# Shaping a minibinder against an HdeA/HdeB family protein

The target was an HdeA/HdeB family protein from Aliiroseovarius, possibly a single domain of it, and the binder was an 85-residue miniprotein.

Target sequence: MRLSTILIAILTATVGRADMIDLDDPAAFCTQMAQAYDWSDNSDAVANCPCSFAGLKDQMTPGMFGITLNWQLDPATLRTNLPEDMTIANFYDTVAPVFGSVEQACGPMR

Starting binder: MKASYEEKLEIFRELVKFLYRQLKDVKGVDKKIKEGFKYIIDKKNKEPFKGNINLEEPSEEFVDAVLSLSMFDILELIRYVEKLN

Structure prediction before any mutation:
């Protein structure tokens, strides 16, 4: 009983931001971004984030998109989430042009 | 703590390698990347970063500041460094 209660509470409490990222829910992602990067007085970032989410999603495979969103919210997990044969540097090479294109289309998000 | 720093350091070093590749045509790139990090971190924190900026033996404080940057921040750093060239 007490162990079962603890497990339920732990599971709900330990569903972290990365585990809660819905690849079809830009509002949820953008809320988490605003908290992680403190966009409280950055209305452009808040306004542009759903556009950026859509652009990243459209220009990446679902696997890379998921890795990218997790990376944005929790950079320390990047190596764990990448395929073993992809270096972190090659990941940056892959996503940087997409982020450049998205920023140009959607405006700044900082 | 030590293991956490070594994991963060790997990510930091790979980001620096990426920056050198992106900025391969920039003269004096080492100094300009340091200036770029100072610029973007100061802007993001809205106050001067007071830690040491050293790419070869970075402090834990500097590594943490860099890892808090988004890819959009990194792209702005690249543009800043390119304008210094």
């Amino acid at each position: 009983m007490r162990l079962s209660t603890i497990l339920i509470a732990i599971l709900t409490a330990t569903v972290g931001r990365a585990d809660m990222i819905d690849l079809d829910d830009p509002a949820a992602f953008c809320t988490q971004m605003a908290q992680a990067y403190d966009w409280s007085d950055n209305s452009d970032a808040v306004a542009n984030c759903p556009c950026s989410f859509a652009g990243l999603k459209d220009q990446m495979t679902p696997g890379m998109f998921g890795i990218t969103l997790n990376w944005q919210l929790d950079p320390a997990t990047l190596r764990t989430n990448l395929p073993e044969d992809m270096t972190i540097a090659n990941f940056y090479d892959t996503v940087a042009p997409v982020f450049g294109s998205v920023e140009q289309a959607c405006g700044p998000m900082r | 703590m030590k293991a956490s720093y070594e994991e963060k350091l790997e990510i930091f070093r790979e980001l620096v390698k990426f920056l050198y590749r992106q900025l391969k045509d920039v003269k004096g790139v080492d100094k300009k990347i340091k200036e770029g990090f100072k610029y973007i971190i100061d802007k993001k924190n809205k106050e001067p970063f007071k830690g040491n900026i050293n790419l070869e033996e970075p402090s834990e404080e500097f590594v943490d500041a860099v890892l808090s940057l988004s890819m959009f921040d990194i792209l702005e750093l690249i543009r800043y460094v390119e304008k210094l060239n």

The starting design engaged the target mainly through helices 1 and 4. On helix 1, Leu15 and Phe18 lay against target Tyr92, and Glu10 and Glu14 against target Ile88. On helix 4, Met71, Phe72 and Leu75 gathered around target Phe99. Binder Arg21, Lys46, Glu76 and Arg79 formed salt bridges with target Asp93, Asp41, Arg110 and Glu103, respectively.

All structures and effects on binding described here came from computation, not experiment. Each step made one or more swaps in the template, the best design so far, and was judged against it.

## Step 1: Glu14Met

Glu14Met, in helix 1, was predicted to be deleterious. Methionine rested on target Ile88 as glutamate had, so contacts did not explain the decline. The position may prefer a polar tip despite its hydrophobic neighbor.

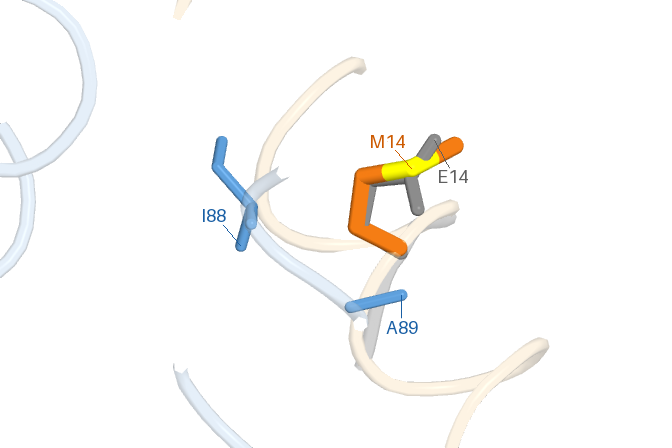
Glu14Met beside target Ile88 and Ala89, with the old side chain gray, the new one orange and target residues blue. These views use one predicted model apiece and draw its polar contacts as dashes; the text follows the consensus of the predictions, so the two can differ.

## Step 2: Leu67Val

With Leu67Val, in helix 3, the modelled interface improved. Leucine had only grazed target Pro75, whereas valine settled against both Pro75 and Ala76, perhaps because a shorter side chain let this loop approach. Binder Glu10 and Glu14 also gained contacts with target Arg79 and Ala89, respectively. Val67 entered the template.

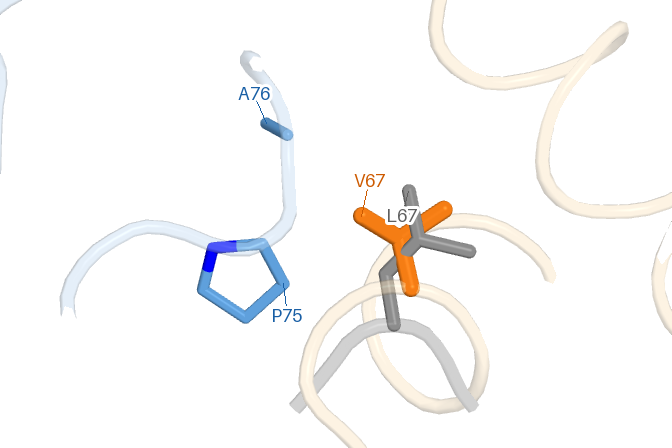
Leu67Val with target Pro75 and Ala76.

## Step 3: Lys44Pro + Met71Gln

Lys44Pro + Met71Gln gave a much poorer predicted binder. Proline, which tends to disrupt helices, gave up the contact from helix 2 to target Tyr37. Gln71 kept target Trp71 and Phe99 and reached Gln72, but lost Tyr92 and Ala96. A polar amide probably suited this aromatic patch poorly, though either swap could have been responsible.

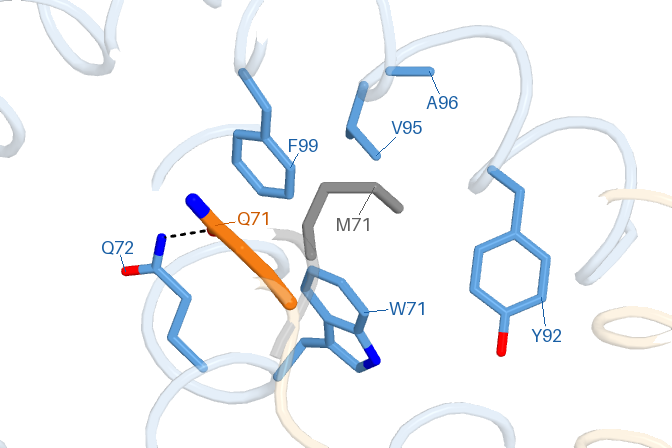
Met71Gln among target Trp71, Gln72, Tyr92, Ala96 and Phe99.

## Step 4: Phe49Tyr + Ser70Asn

The loop swaps Phe49Tyr + Ser70Asn were predicted to be neutral. Neither residue at position 49 made steady contact. Ser70 had brushed target Gln72, and asparagine added only faint touches to Met109 and Arg110. The template stood.

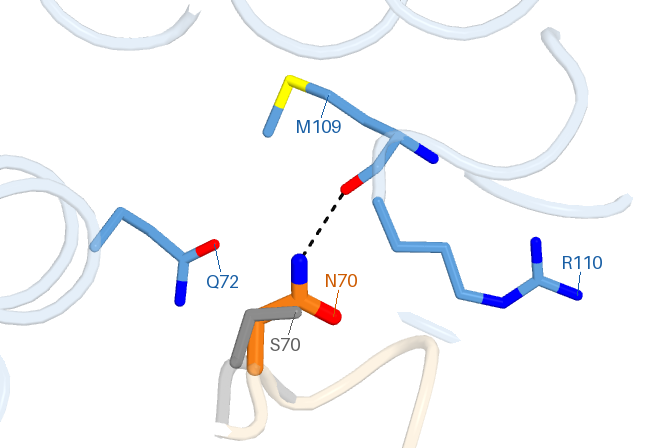
Ser70Asn near target Gln72, Met109 and Arg110.

## Step 5: Glu14Asp

Glu14Asp underperformed in silico. Aspartate kept glutamate's contacts with target Ile88 and Ala89, including a hydrogen bond to the Ala89 backbone, and added one to the Ile88 backbone. The extra bond did not translate into a gain; glutamate's longer reach may have allowed a more comfortable fit.

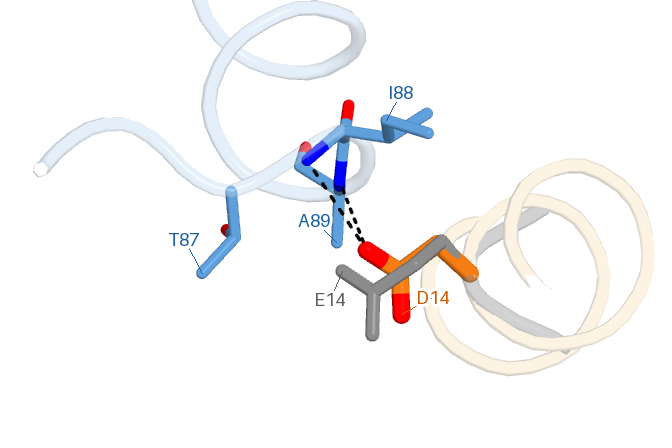
Glu14Asp beside target Thr87, Ile88 and Ala89.

## Step 6: Glu14Asp + Glu76Leu

The modelled interface deteriorated with Glu14Asp + Glu76Leu. Asp14 behaved as before. On helix 4, Leu76 still touched target Arg110 but could not keep the salt bridge. Since Asp14 was unfavorable alone, the cost of that bridge remained unclear.

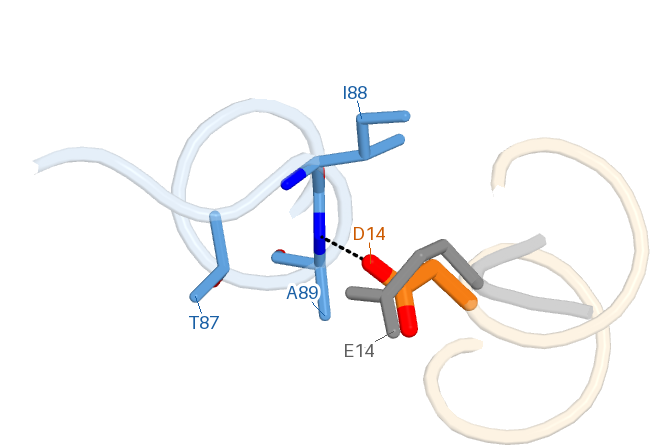
Glu14Asp with target Thr87, Ile88 and Ala89.

## Step 7: Arg79Ala

Arg79Ala left predicted binding about the same. Trimming this helix 4 residue removed its salt bridge to target Glu103, suggesting that the pair contributed little, as is common when water competes for charges. The template kept arginine.

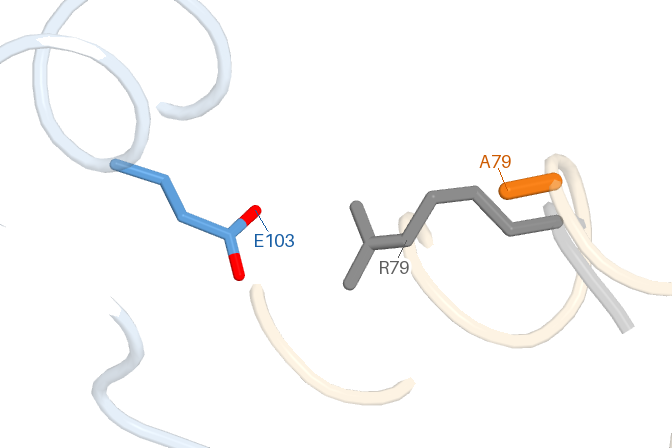
Arg79Ala opposite target Glu103.

## Step 8: Glu10Lys + Met71Phe

Glu10Lys + Met71Phe made a poorer predicted binder. Lys10 stayed on target Ile88 but left target Arg79, whose charge it now shared. Phe71 kept methionine's partners and added target Val95, while binder Glu14 and Val67 lost contacts. Charge repulsion or crowding by the rigid ring could account for the result.

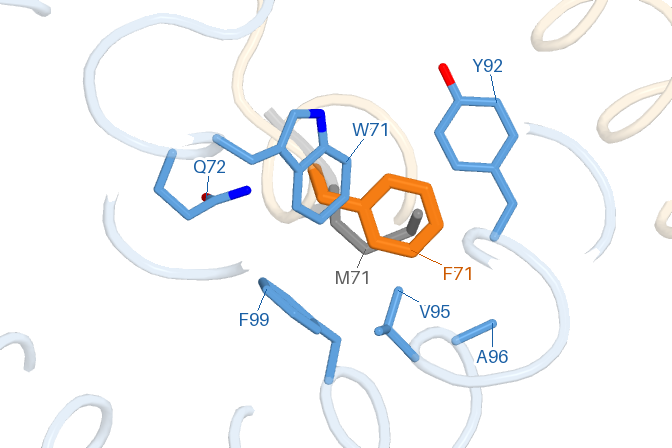
Met71Phe among target Trp71, Tyr92, Val95, Ala96 and Phe99.

## Step 9: Gly28Asp + Val67Leu

Gly28Asp + Val67Leu made little difference in silico, and the template stayed. Loop position 28 had no steady target contact either way. The restored Leu67 touched target Ala76 but lost Pro75. Valine's earlier advantage may therefore have depended on context, or Asp28 may have compensated indirectly.

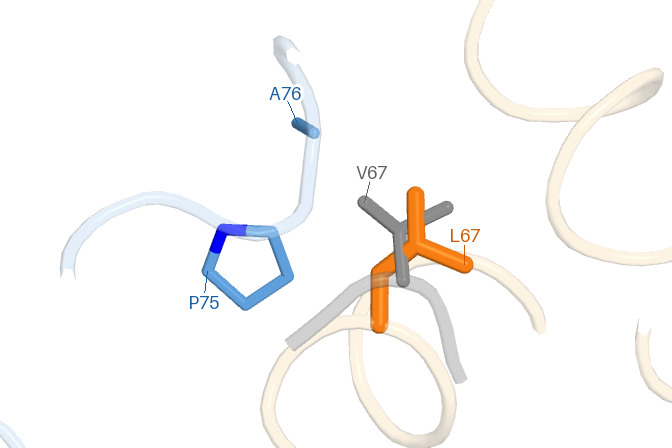
Val67Leu with target Pro75 and Ala76.

## Step 10: Glu14Asp + Leu15Ala

Glu14Asp + Leu15Ala was predicted to be deleterious. Asp14 again bonded to the target backbone, and Ala15 still reached target Tyr92, though with less hydrophobic surface to offer. Binder Glu7 gained a hydrogen bond to target Thr80, and Glu10 a salt bridge to target Arg79, without rescuing the design. Alanine's own effect could not be separated.

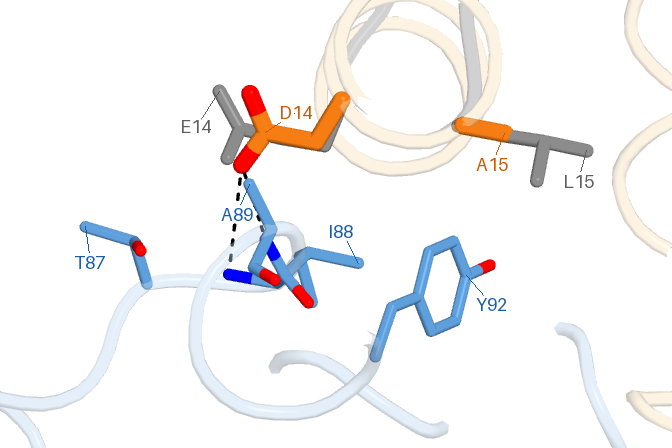
Glu14Asp + Leu15Ala against target Ile88, Ala89 and Tyr92.

## Step 11: Met1Ile + Met71Thr

With Met1Ile + Met71Thr, the modelled interface deteriorated sharply. Position 1 made no steady contact before or after. Thr71 retained target Trp71 and Phe99 and hydrogen-bonded to Gln72, but lost Tyr92 and Ala96, as glutamine had. Binder Val67 also left the target loop. A short, polar side chain probably filled methionine's site poorly.

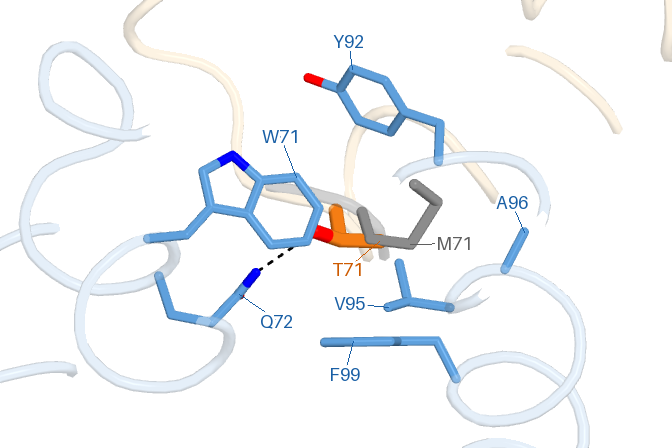
Met71Thr among target Trp71, Gln72, Tyr92, Ala96 and Phe99.

## Step 12: Ala3Val + Ile11Tyr

Ala3Val + Ile11Tyr underperformed badly in silico. Position 3 stayed on target Ala76. In helix 1, Tyr11 traded isoleucine's Ala76 contact for packing against target Pro75 and Tyr92 and hydrogen bonds to Trp71 and Tyr92. Binder Glu10, Glu14 and Val67 all lost contacts, hinting that the bulky ring displaced its neighbors.

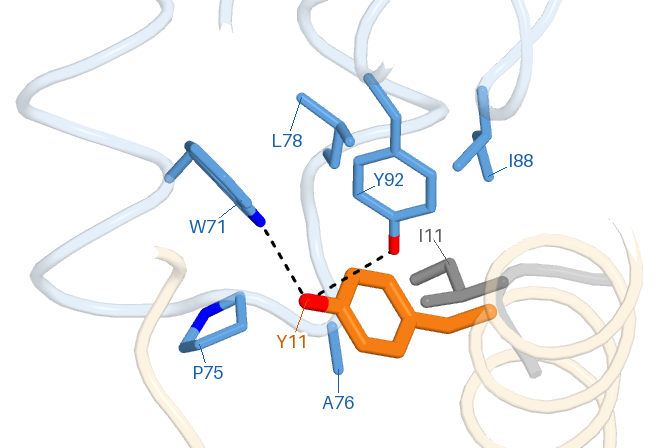
Ile11Tyr amid target Trp71, Pro75, Ala76 and Tyr92.

## Step 13: Phe18Gln

Phe18Gln alone produced a far poorer predicted binder. The ring had spanned target Tyr92, Asp93 and Ala96, while glutamine reached only Tyr92, and binder Glu14 slipped off target Ala89. Helix 1 apparently relied on a broad hydrophobic face here.

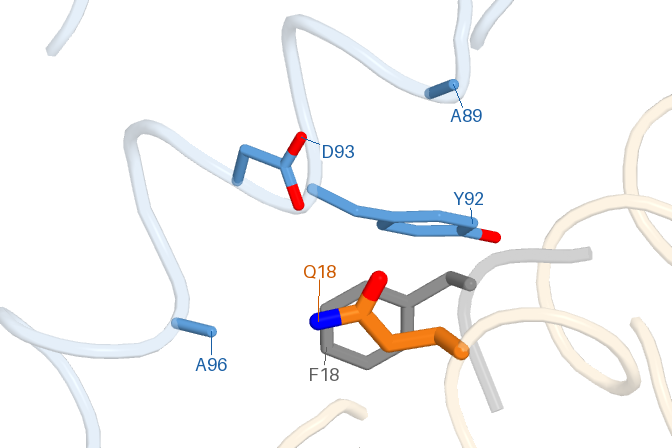
Phe18Gln facing target Tyr92, Asp93 and Ala96.

## Step 14: Glu14Leu + Leu75Ile

Glu14Leu + Leu75Ile was predicted to be strongly deleterious. The complex could not be modelled reliably, so the new contacts were unknown. Leucine could not reproduce Glu14's hydrogen bond to target Ala89, and the branching of isoleucine might have disturbed helix 4 against target Phe99, but both explanations were speculative.

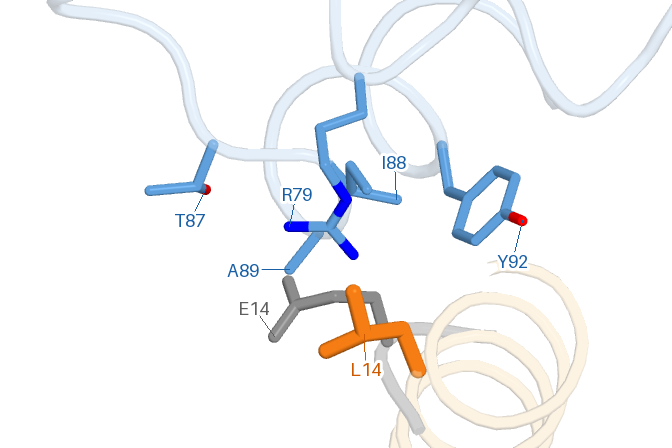
Glu14Leu near target Ile88, Ala89 and Tyr92.

## Step 15: Ser70Asn + Phe72Trp

Ser70Asn + Phe72Trp outperformed the template in silico. Asn70 lay against target Tyr37. Trp72 kept phenylalanine's contacts with target Phe99 and Met109 and exchanged Glu103 for Met33 and Leu56, while the backbone of binder Met71 bonded to target Gln72. The larger ring plausibly filled a hydrophobic recess. Asn70 had appeared in a neutral pair earlier, pointing toward tryptophan without proving its role. Both swaps were carried forward.

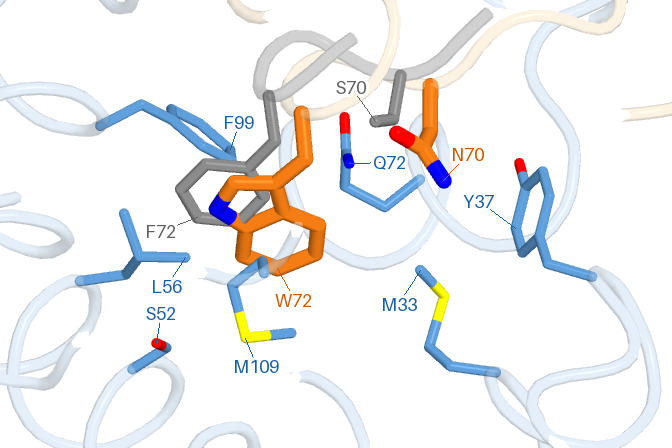
Ser70Asn + Phe72Trp with target Met33, Tyr37, Leu56, Phe99 and Met109.

## Step 16: Glu10Met + Asn70Leu

The modelled interface deteriorated with Glu10Met + Asn70Leu. Met10 kept target Arg79 and Ile88 but lacked a complementary charge. Leu70 extended beyond target Tyr37 to Gln72 and Met33, while binder Trp72 lost Met33 and Met71 lost its backbone hydrogen bond. Leucine may have competed with tryptophan for space.

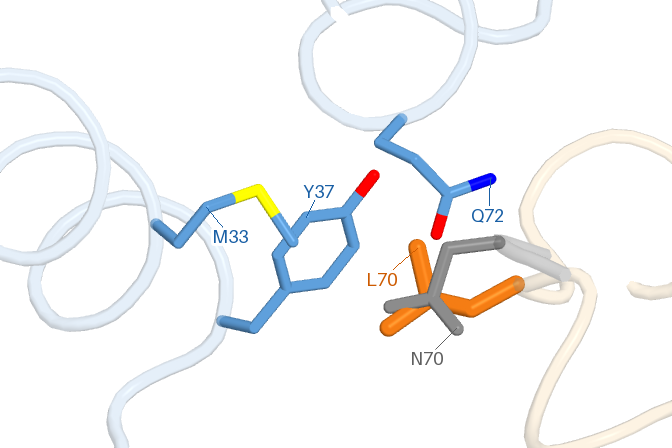
Asn70Leu beside target Met33, Tyr37 and Gln72.

## Step 17: Glu10Leu + Leu15Arg

Glu10Leu + Leu15Arg yielded a poorer predicted binder. Leu10 held target Ile88 but lost target Arg79. Arg15 still met target Tyr92, bringing a charge into largely hydrophobic surroundings, and binder Glu14 and Lys17 detached from target Ala89. Either swap might have unsettled helix 1.

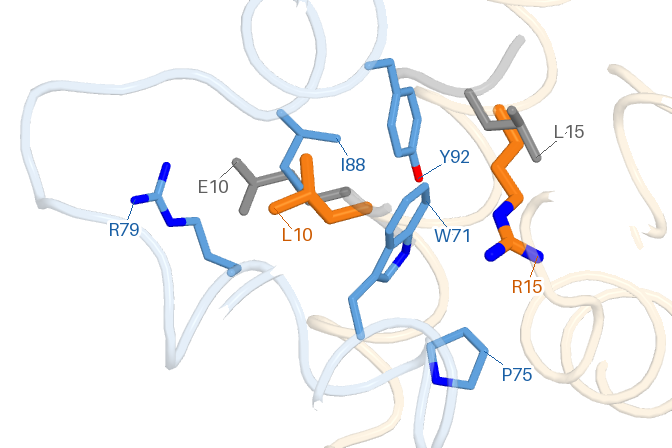
Glu10Leu + Leu15Arg near target Arg79, Ile88 and Tyr92.

## Step 18: Trp72Leu

Trp72Leu underperformed by a wide margin in silico. Leucine touched target Phe99, Glu103 and Met109, as phenylalanine once had, but missed Met33 and Leu56. The Met71 backbone hydrogen bond and Lys46 salt bridge also disappeared from the binder. This single swap supported the idea that the recess needed a large ring.

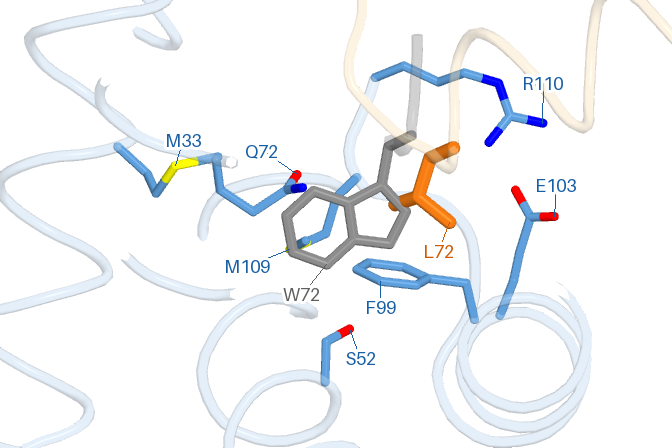
Trp72Leu among target Met33, Phe99, Glu103 and Met109.

## Step 19: Ser68Ile + Asp73Glu

Ser68Ile + Asp73Glu was predicted to be beneficial. Ile68, in a loop, only skimmed target Tyr37 and Pro75, like serine. On helix 4, the longer Glu73 packed against Tyr37, which aspartate had hardly reached. Binder Trp72 gained target Phe29 and Gln72, and Val67 formed a backbone-to-backbone hydrogen bond with target Ala76, although helix 1 shed some contacts. The binder seemed to reseat, with neither swap isolated as the cause. Both were kept.

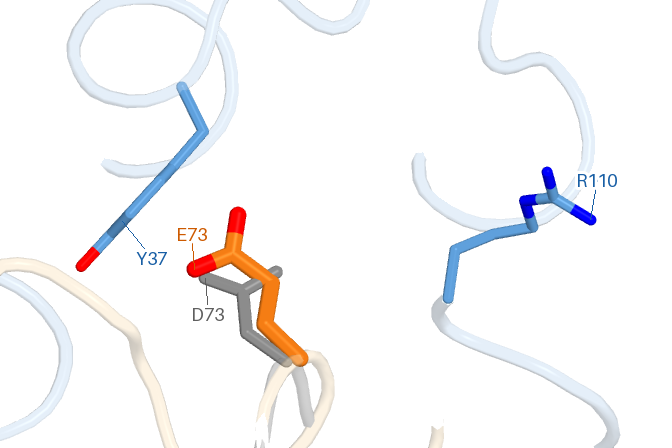
Asp73Glu with target Tyr37 and Arg110.

## The resulting design

The best design came from step 19 and carried Leu67Val + Ser68Ile + Ser70Asn + Phe72Trp + Asp73Glu. It was a far better predicted binder than the start, with a confidently modelled interface.

Final binder: MKASYEEKLEIFRELVKFLYRQLKDVKGVDKKIKEGFKYIIDKKNKEPFKGNINLEEPSEEFVDAVVILNMWEILELIRYVEKLN

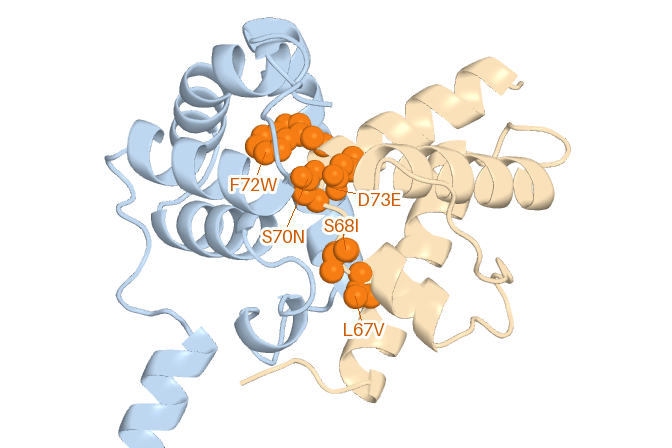
The final complex, with the target pale blue, the binder pale orange and side chains differing from the start as orange spheres.

## What this target wants

The predictions favored a hydrophobic center with large anchors: binder Trp72 reaching target Phe29, Met33, Leu56 and Phe99, and binder Phe18 covering target Tyr92 and Ala96. A flexible, nonpolar Met71 against target Trp71 and Phe99 also appeared important, though it was changed only in pairs. Aliphatic Ile11, Leu15 and Leu75 completed this surface.

At the edges, the models preferred glutamate at binder position 14 and, less certainly, at 10. They also favored compact Val67 beside target Ala76, and the combination of Ile68, Asn70 and Glu73 near target Tyr37. The salt bridge from binder Arg79 appeared dispensable.

The predictions argued against shrinking the aromatic anchors, putting polar side chains at binder positions 18 or 71, and adding bulk at 11. Extra hydrogen bonds or hydrophobic contacts were no guarantee of improvement, especially when neighboring residues lost their hold.